Designing a minibinder against the acidic, grooved face of an acyl carrier protein

Acyl carrier protein poses a mixed chemical problem. The face targeted here is strongly acidic, yet between its aspartates and glutamates lie patches of leucine, isoleucine and valine. A binder therefore has to answer negative charge at the rim and cover greasy surface in the middle, and a side chain suited to one may be useless a few ångströms away at the other. The target was an acyl carrier protein from Gammaproteobacteria, and the binder was a helical minibinder of 66 residues. Every structure and every binding outcome described below came from a structure prediction model; none was measured in the laboratory.

Target sequence: MQSEMKQQVKNIITDCMAIQDLRVDDDMYLVDQLYLDSLDLIEIVLNLNEKFDIEIDGDEVAGFKTVSDIFQEVERLIAANCSVITEE
Starting binder sequence: SPRARELLARLRRALESSKNPRARSYIDFLFRSAAAAAPPGEDEDDYLERRIEPHPEVVERLLALQ

This is the structural model for those sequences.
Amino acid sequence: MQSEMKQQVKNIITDCMAIQDLRVDDDMYLVDQLYLDSLDLIEIVLNLNEKFDIEIDGDEVAGFKTVSDIFQEVERLIAANCSVITEE
Amino acid sequence: SPRARELLARLRRALESSKNPRARSYIDFLFRSAAAAAPPGEDEDDYLERRIEPHPEVVERLLALQ
């Protein structure tokens, strides 16, 4: 789960990057090293919400600085869904 | 471009009137980020219009949430 989830998140991030051959590592800064702007980050979040059936809030997006921050939020929301019965 | 300008106007309206808090939080993030990134003296709306132009579909997805 963790390895597969991380790879799926990395794929979504890579698809939204202007420079496709940059390596996406956990420690990398989204803006300063991957050159993602706010519109790119919104696209990533929309795709993550669809992929994992989660709801990342815009206040959380403002706090994302590294790739690891995205992993932690996605993992947290997936876990929250497992502890609550999800209907439709 | 007229398309990007129209989308920007719709984003401004949605920020004030959207009944979807999550959509509003994304739009708020977008405008706050533009205010920080726009060069001094440049109109923030002109700056954001240039950023929207290559990616109008992302803005359309965002507006569809409201």

On the target, the nonpolar surface is formed mainly by L39, L41, I42, V45, L46, I56, V61 and A62, and the acidic rim includes D37, D40, E43, E50, E55 and D57. S38, beside D37, is the serine that carries the phosphopantetheine arm in this protein family. In the starting design, helix 2 of the binder supplied R22, S25, Y26, F29 and L30. Y26 and F29 covered nonpolar surface, while R22 paired with the target's E55. R51 on helix 3 formed a salt bridge with D37, H55 in the following loop lay against L39, and helix 4 contributed V58 and R61.

The first variant carried E16→R + L30→F + H55→K. It was predicted to bind more tightly than the starting design and became the template. In the loop, H55 had only rested on the target's L39; K55 instead formed salt bridges with D40 and E43 and hydrogen-bonded to the backbone of C16. A positive charge probably suits this acidic corner. On helix 2, F30 kept contact with L39 but lost S38 and I42, and residue 16 on helix 1 touched no target residue in either form. The three edits were not separated, so the gain belongs to the set.

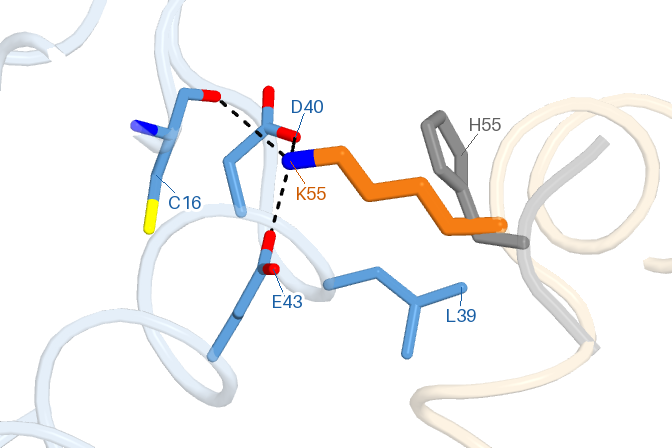
Close-up of H55→K with target residues C16, L39, D40 and E43; the old side chain is gray, the new one orange and the target's residues blue. Here and below, any dashes link polar atoms that lie close in one sampled model; the text counts only contacts that most of the models share.

The variant R22→K + R51→G + K55→F altered three basic positions. Predicted affinity decreased, and the template stayed as it was. K22 still lay against the target's E55 but no longer formed a salt bridge with it. G51 lost the pairing with D37, and F55 exchanged the salt bridges to D40 and E43 for contact with L39. The likely reason is the combined loss of charge pairing, though the share of each edit is unknown.

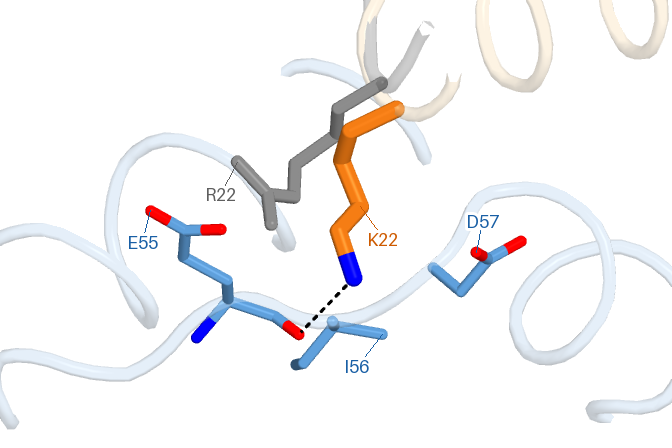
Close-up of R22→K with target residues E55, I56 and D57.

A37→E, near the end of helix 2, was tried alone. It left the prediction essentially unchanged, and the template was kept. A37 had made no steady contact with the target, and E37 came only marginally within reach of S38. With so little altered at the interface, a flat result is unsurprising.

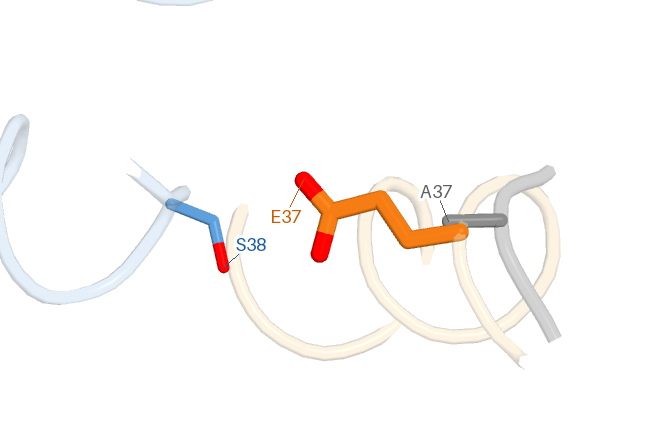
Close-up of A37→E with target residue S38.

The same edit returned in company, as S1→P + S33→G + A37→E. This variant came out ahead in the prediction and became the new template. E37 now hydrogen-bonded to S38, through both its side chain and its backbone, although it also sat close to the like-charged D37. G33 grazed S38 much as S33 had, and residue 1 remained away from the target. Elsewhere, R51 added a salt bridge with D40 and F30 regained I42. The polar contacts to S38 may have helped, but A37→E alone had brought no gain, so the improvement cannot be assigned to one edit.

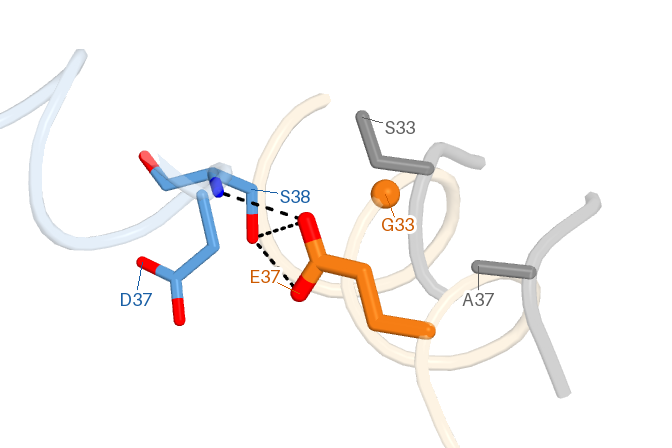
Close-up of A37→E and S33→G with target residues D37 and S38.

In R51→H + K55→R + L62→D, edits fell on helix 3, the loop and helix 4. The variant was a far poorer predicted binder, and the template was retained. The binder also settled in a different pose, in which H51 and R55 had no steady target contact; the salt bridges from R51 to D37 and D40, and from K55 to D40 and E43, were gone. L62 had covered I42, whereas D62 hydrogen-bonded to S38 near the like-charged D37. Placing an acid where a nonpolar side chain had met I42 was probably unfavorable, but the shifted pose prevents a residue-by-residue account.

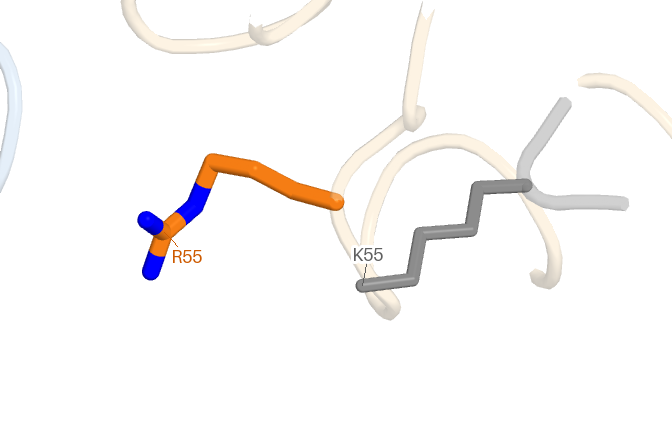
Close-up of K55→R, with the old binder laid onto the new pose; no target residue is close enough to be drawn.

For G33→Q + I52→W + K55→H, predicted affinity decreased sharply, and the template did not change. Q33 gained contact with the target's S38, while W52, like I52 before it, only grazed L39. H55 lost all that K55 had provided: the salt bridges to D40 and E43 and the hydrogen bond to the backbone of C16. The loss of that charge pairing is a plausible contributor, and the extra contact at S38 did not compensate.

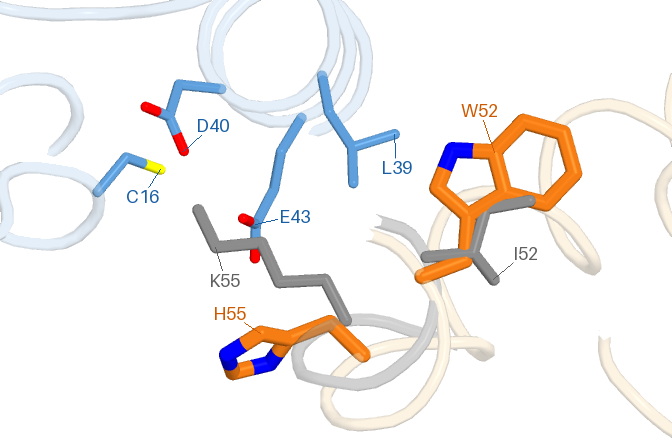
Close-up of K55→H and I52→W with target residues C16, L39, D40 and E43.

Y26→S + F29→I + V59→L changed two central residues of helix 2 and one on helix 4. It was predicted to bind far more weakly, so the template stood. Y26 had covered V45, L46, D57 and G58 while hydrogen-bonding to N49 and to the backbone of I56; F29 had filled the surface formed by S38, L41, I42, V61 and A62. No dependable complex was predicted for the variant, so its new contacts cannot be read. Serine and isoleucine both lack an aromatic ring, and lost coverage of the groove is a reasonable inference. V59 had scarcely met L39.

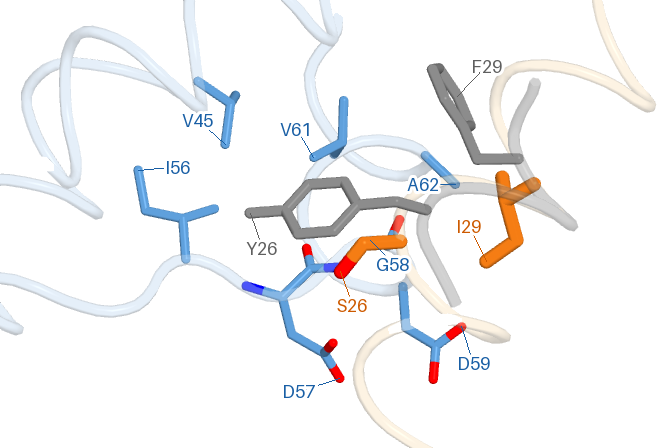
Close-up of Y26→S and F29→I, with the variant laid onto the earlier design's pose and target residues V45, I56, D57, G58, D59, V61 and A62.

The variant F30→W + G33→A + E53→D was a poorer predicted binder, and the template was kept. W30 retained L39 and I42 and added both contact and a hydrogen bond to the target's S38. Its neighbors fared less well: S25 lost D57 and its packing against G58, and F29 lost L41. The larger tryptophan may have disturbed the fit of helix 2, but it was not tested alone. A33 behaved much like G33, and residue 53 made no steady contact before or after.

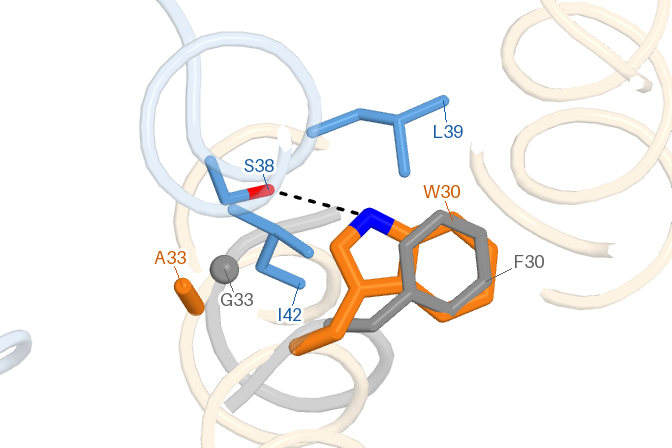
Close-up of F30→W and G33→A with target residues S38, L39 and I42.

Y26→F, a single edit on helix 2, removed only a hydroxyl group. Even so, the variant came out far behind in the prediction, and the template remained in place. Phenylalanine keeps the aromatic ring but cannot make the side-chain hydrogen bonds that Y26 had formed with N49 and the backbone of I56. Losing them is the likeliest reason. No dependable complex was predicted, so the fate of the ring's contacts is unknown.

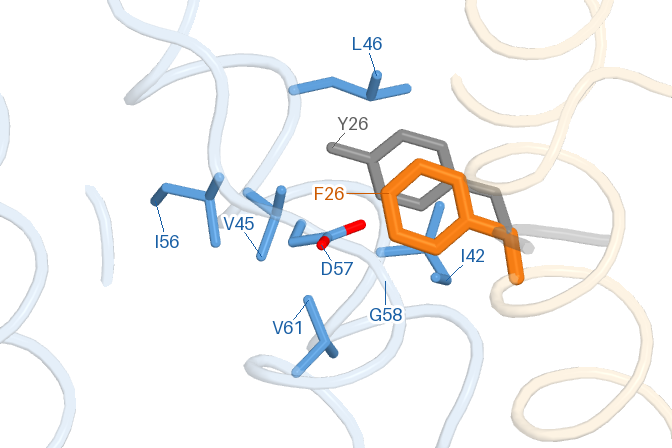
Close-up of Y26→F with target residues I42, V45, L46, I56, D57, G58 and V61.

On helix 4, R61→I was also tested alone. Predicted affinity fell by a large margin, and the template was unchanged. R61 had lain against the target's L46 and hydrogen-bonded to N47. Isoleucine could still offer a nonpolar surface to L46, but it has neither the positive charge nor the hydrogen-bonding groups of arginine, which probably matter beside N47 and the nearby acids. The prediction again gave no trustworthy placement for the new side chain.

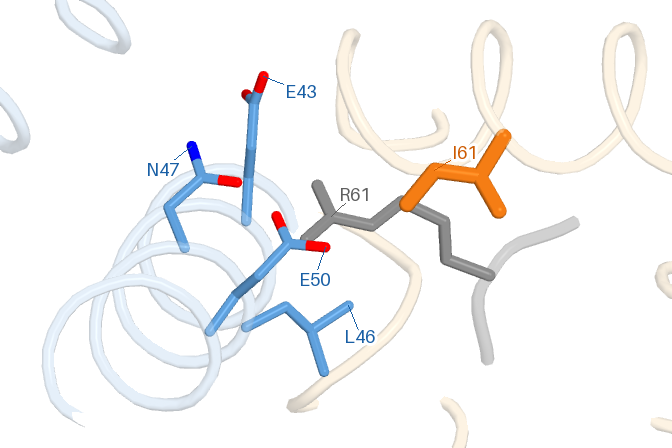
Close-up of R61→I, with the variant laid onto the earlier design's pose and target residues E43, L46, N47 and E50.

A34→L + R51→L + R61→K was predicted to bind much more weakly, leaving the template as before. K61 kept L46 and gained a salt bridge with E50, but lost the hydrogen bond to N47. L51 still touched D37, without the salt bridges that R51 had made to D37 and D40. L34, like A34, hardly met S38. Putting a nonpolar side chain against an aspartate is a poor chemical match, which may explain part of the drop; the edits were not separated.

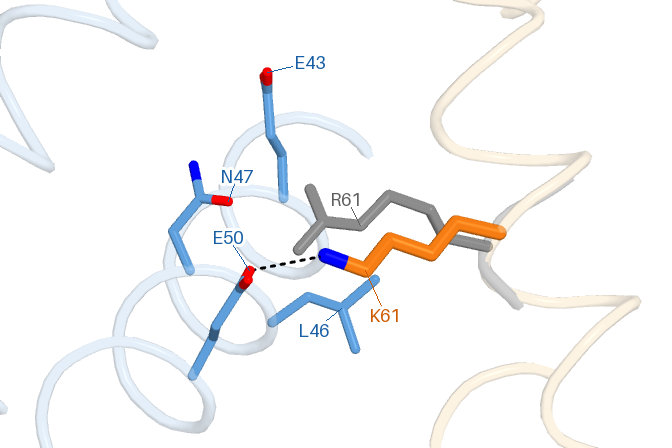
Close-up of R61→K with target residues E43, L46, N47 and E50.

A23→L, on helix 2, was a single edit at a position without steady target contact. The variant was a better predicted binder and became the template. L23 did not touch the target either. Around it, Y26 gained contact with I56 while S25 lost its hydrogen bond to D57. These small, opposing shifts do not account for the improvement, and its cause remains open.

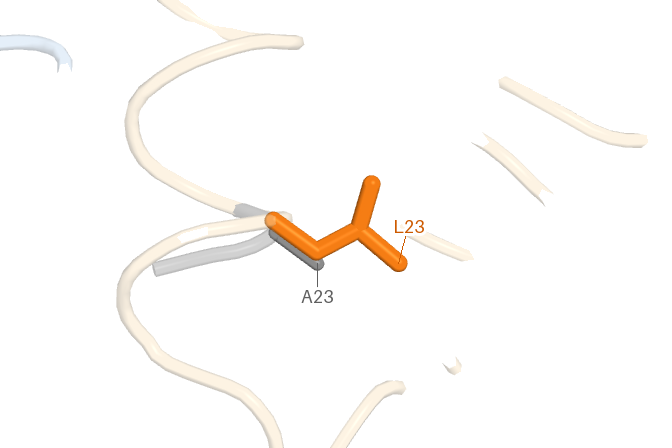
Close-up of A23→L; no target residue is close enough to be drawn.

S25→A + F29→L + L65→S came out far behind in the prediction, and the template was retained. A25 still lay against G58 but lost the side-chain hydrogen bond to its backbone. L29 held I42, V61 and A62 yet gave up S38 and L41. L65 had only brushed L46, and S65 did not reach the target. Leucine lacks the flat aromatic ring of F29, so poorer coverage of the groove is a plausible part of the loss, alongside the missing hydrogen bond.

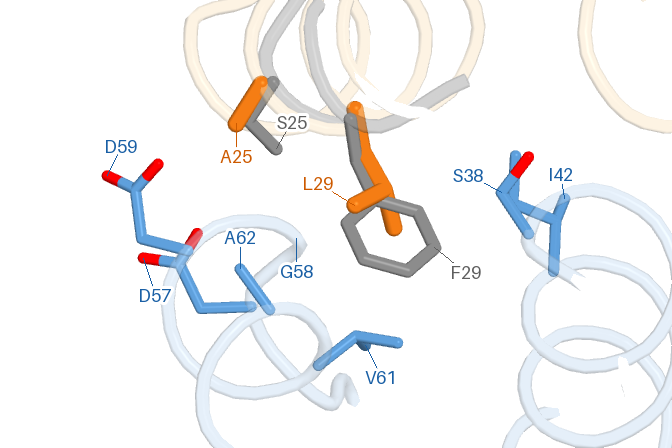
Close-up of F29→L and S25→A with target residues S38, I42, D57, G58, D59, V61 and A62.

With G33→V as the only edit, predicted affinity decreased, and the template held. V33 made fuller contact with S38 than G33 had. In return, E37 lost its hydrogen bond to the backbone of S38 and its contact with D37, even though S25 regained D57 and V59 met L39. The bulkier side chain probably disturbed this end of helix 2.

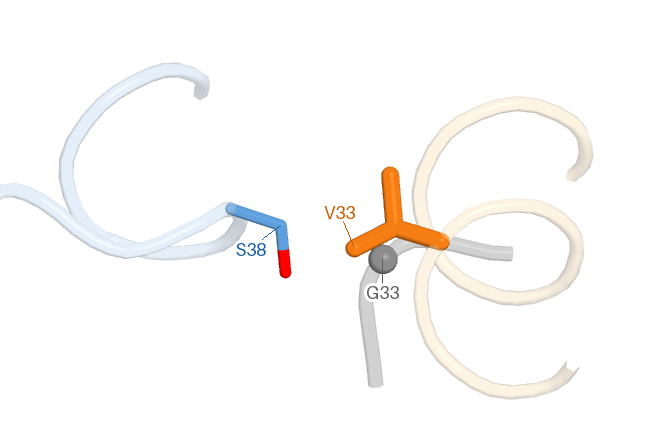
Close-up of G33→V with target residue S38.

The variant R51→Y + V59→A + L62→A was predicted to bind far more weakly, and the template stayed. R51 had paired with D37 and D40, L62 had covered I42 and L46, and V59 had made only marginal contact with L39. Tyrosine cannot supply arginine's positive charge, and alanine offers much less nonpolar surface than leucine; either loss could have contributed. No dependable complex was predicted to show more.

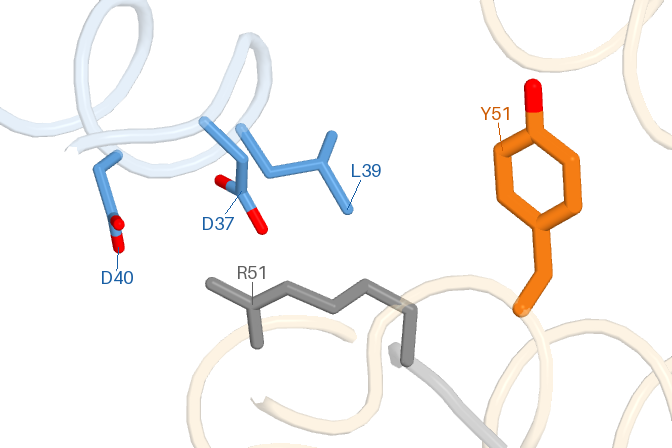
Close-up of R51→Y with target residues D37, L39 and D40.

L62→E, alone on helix 4, also proved a far poorer predicted binder, and the template was not replaced. L62 had rested on I42 and L46. A charged glutamate is poorly suited to that nonpolar pair, and the acidic surroundings probably made it less welcome still. The new side chain could not be placed with confidence.

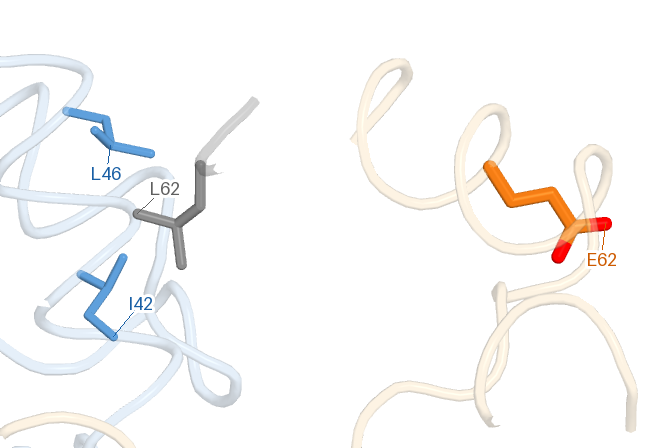
Close-up of L62→E, with the variant laid onto the earlier design's pose and target residues I42 and L46.

The best design overall was therefore the template created by A23→L, which also carried S1→P, E16→R, L30→F, S33→G, A37→E and H55→K. It was predicted to bind far more tightly than the starting design, with a confidently predicted interface.

Final binder sequence: PPRARELLARLRRALRSSKNPRLRSYIDFFFRGAAAEAPPGEDEDDYLERRIEPKPEVVERLLALQ

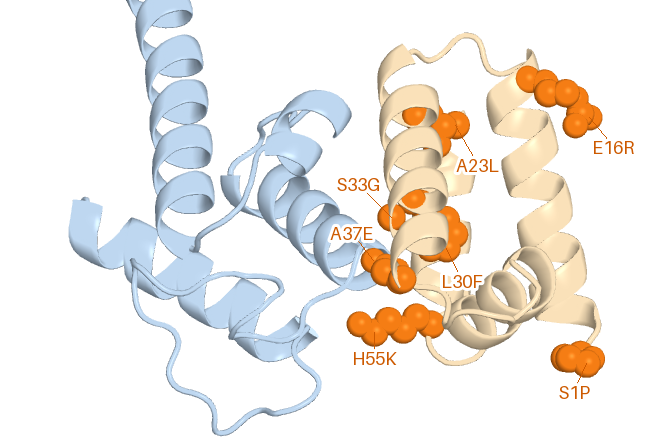
The whole final complex, with the target in pale blue, the binder in pale orange and the side chains that differ from the start as orange spheres.

Taken together, the predictions favor a binder that sets aromatic and aliphatic side chains into the nonpolar groove and basic ones around its acidic rim. The clearest evidence comes from single edits. Position 26 needs a tyrosine, with both its ring and its hydroxyl group, near N49 and I56. Position 61 favors arginine over isoleucine beside L46, N47 and E50. Position 62 needs a nonpolar side chain over I42 and L46, and an acid there should be avoided. Position 33, close to S38, favors glycine over valine, and leucine is preferred to alanine at position 23 for reasons the contacts do not reveal.

Other lessons are less certain because the edits came together. Phenylalanine at position 29 appears to suit the surface around I42, V61 and A62, since variants with isoleucine or leucine there fared much worse. Arginine at position 51 and lysine at position 55 match D37, D40 and E43, and every variant that replaced either was a poorer predicted binder. Arginine at position 22 similarly suits E55. Phenylalanine at position 30 and glutamate at position 37 belong to the best design, but neither was shown to help by itself. More contact was not a reliable guide: larger side chains near S38 gained contacts in variants that were still predicted to bind more weakly.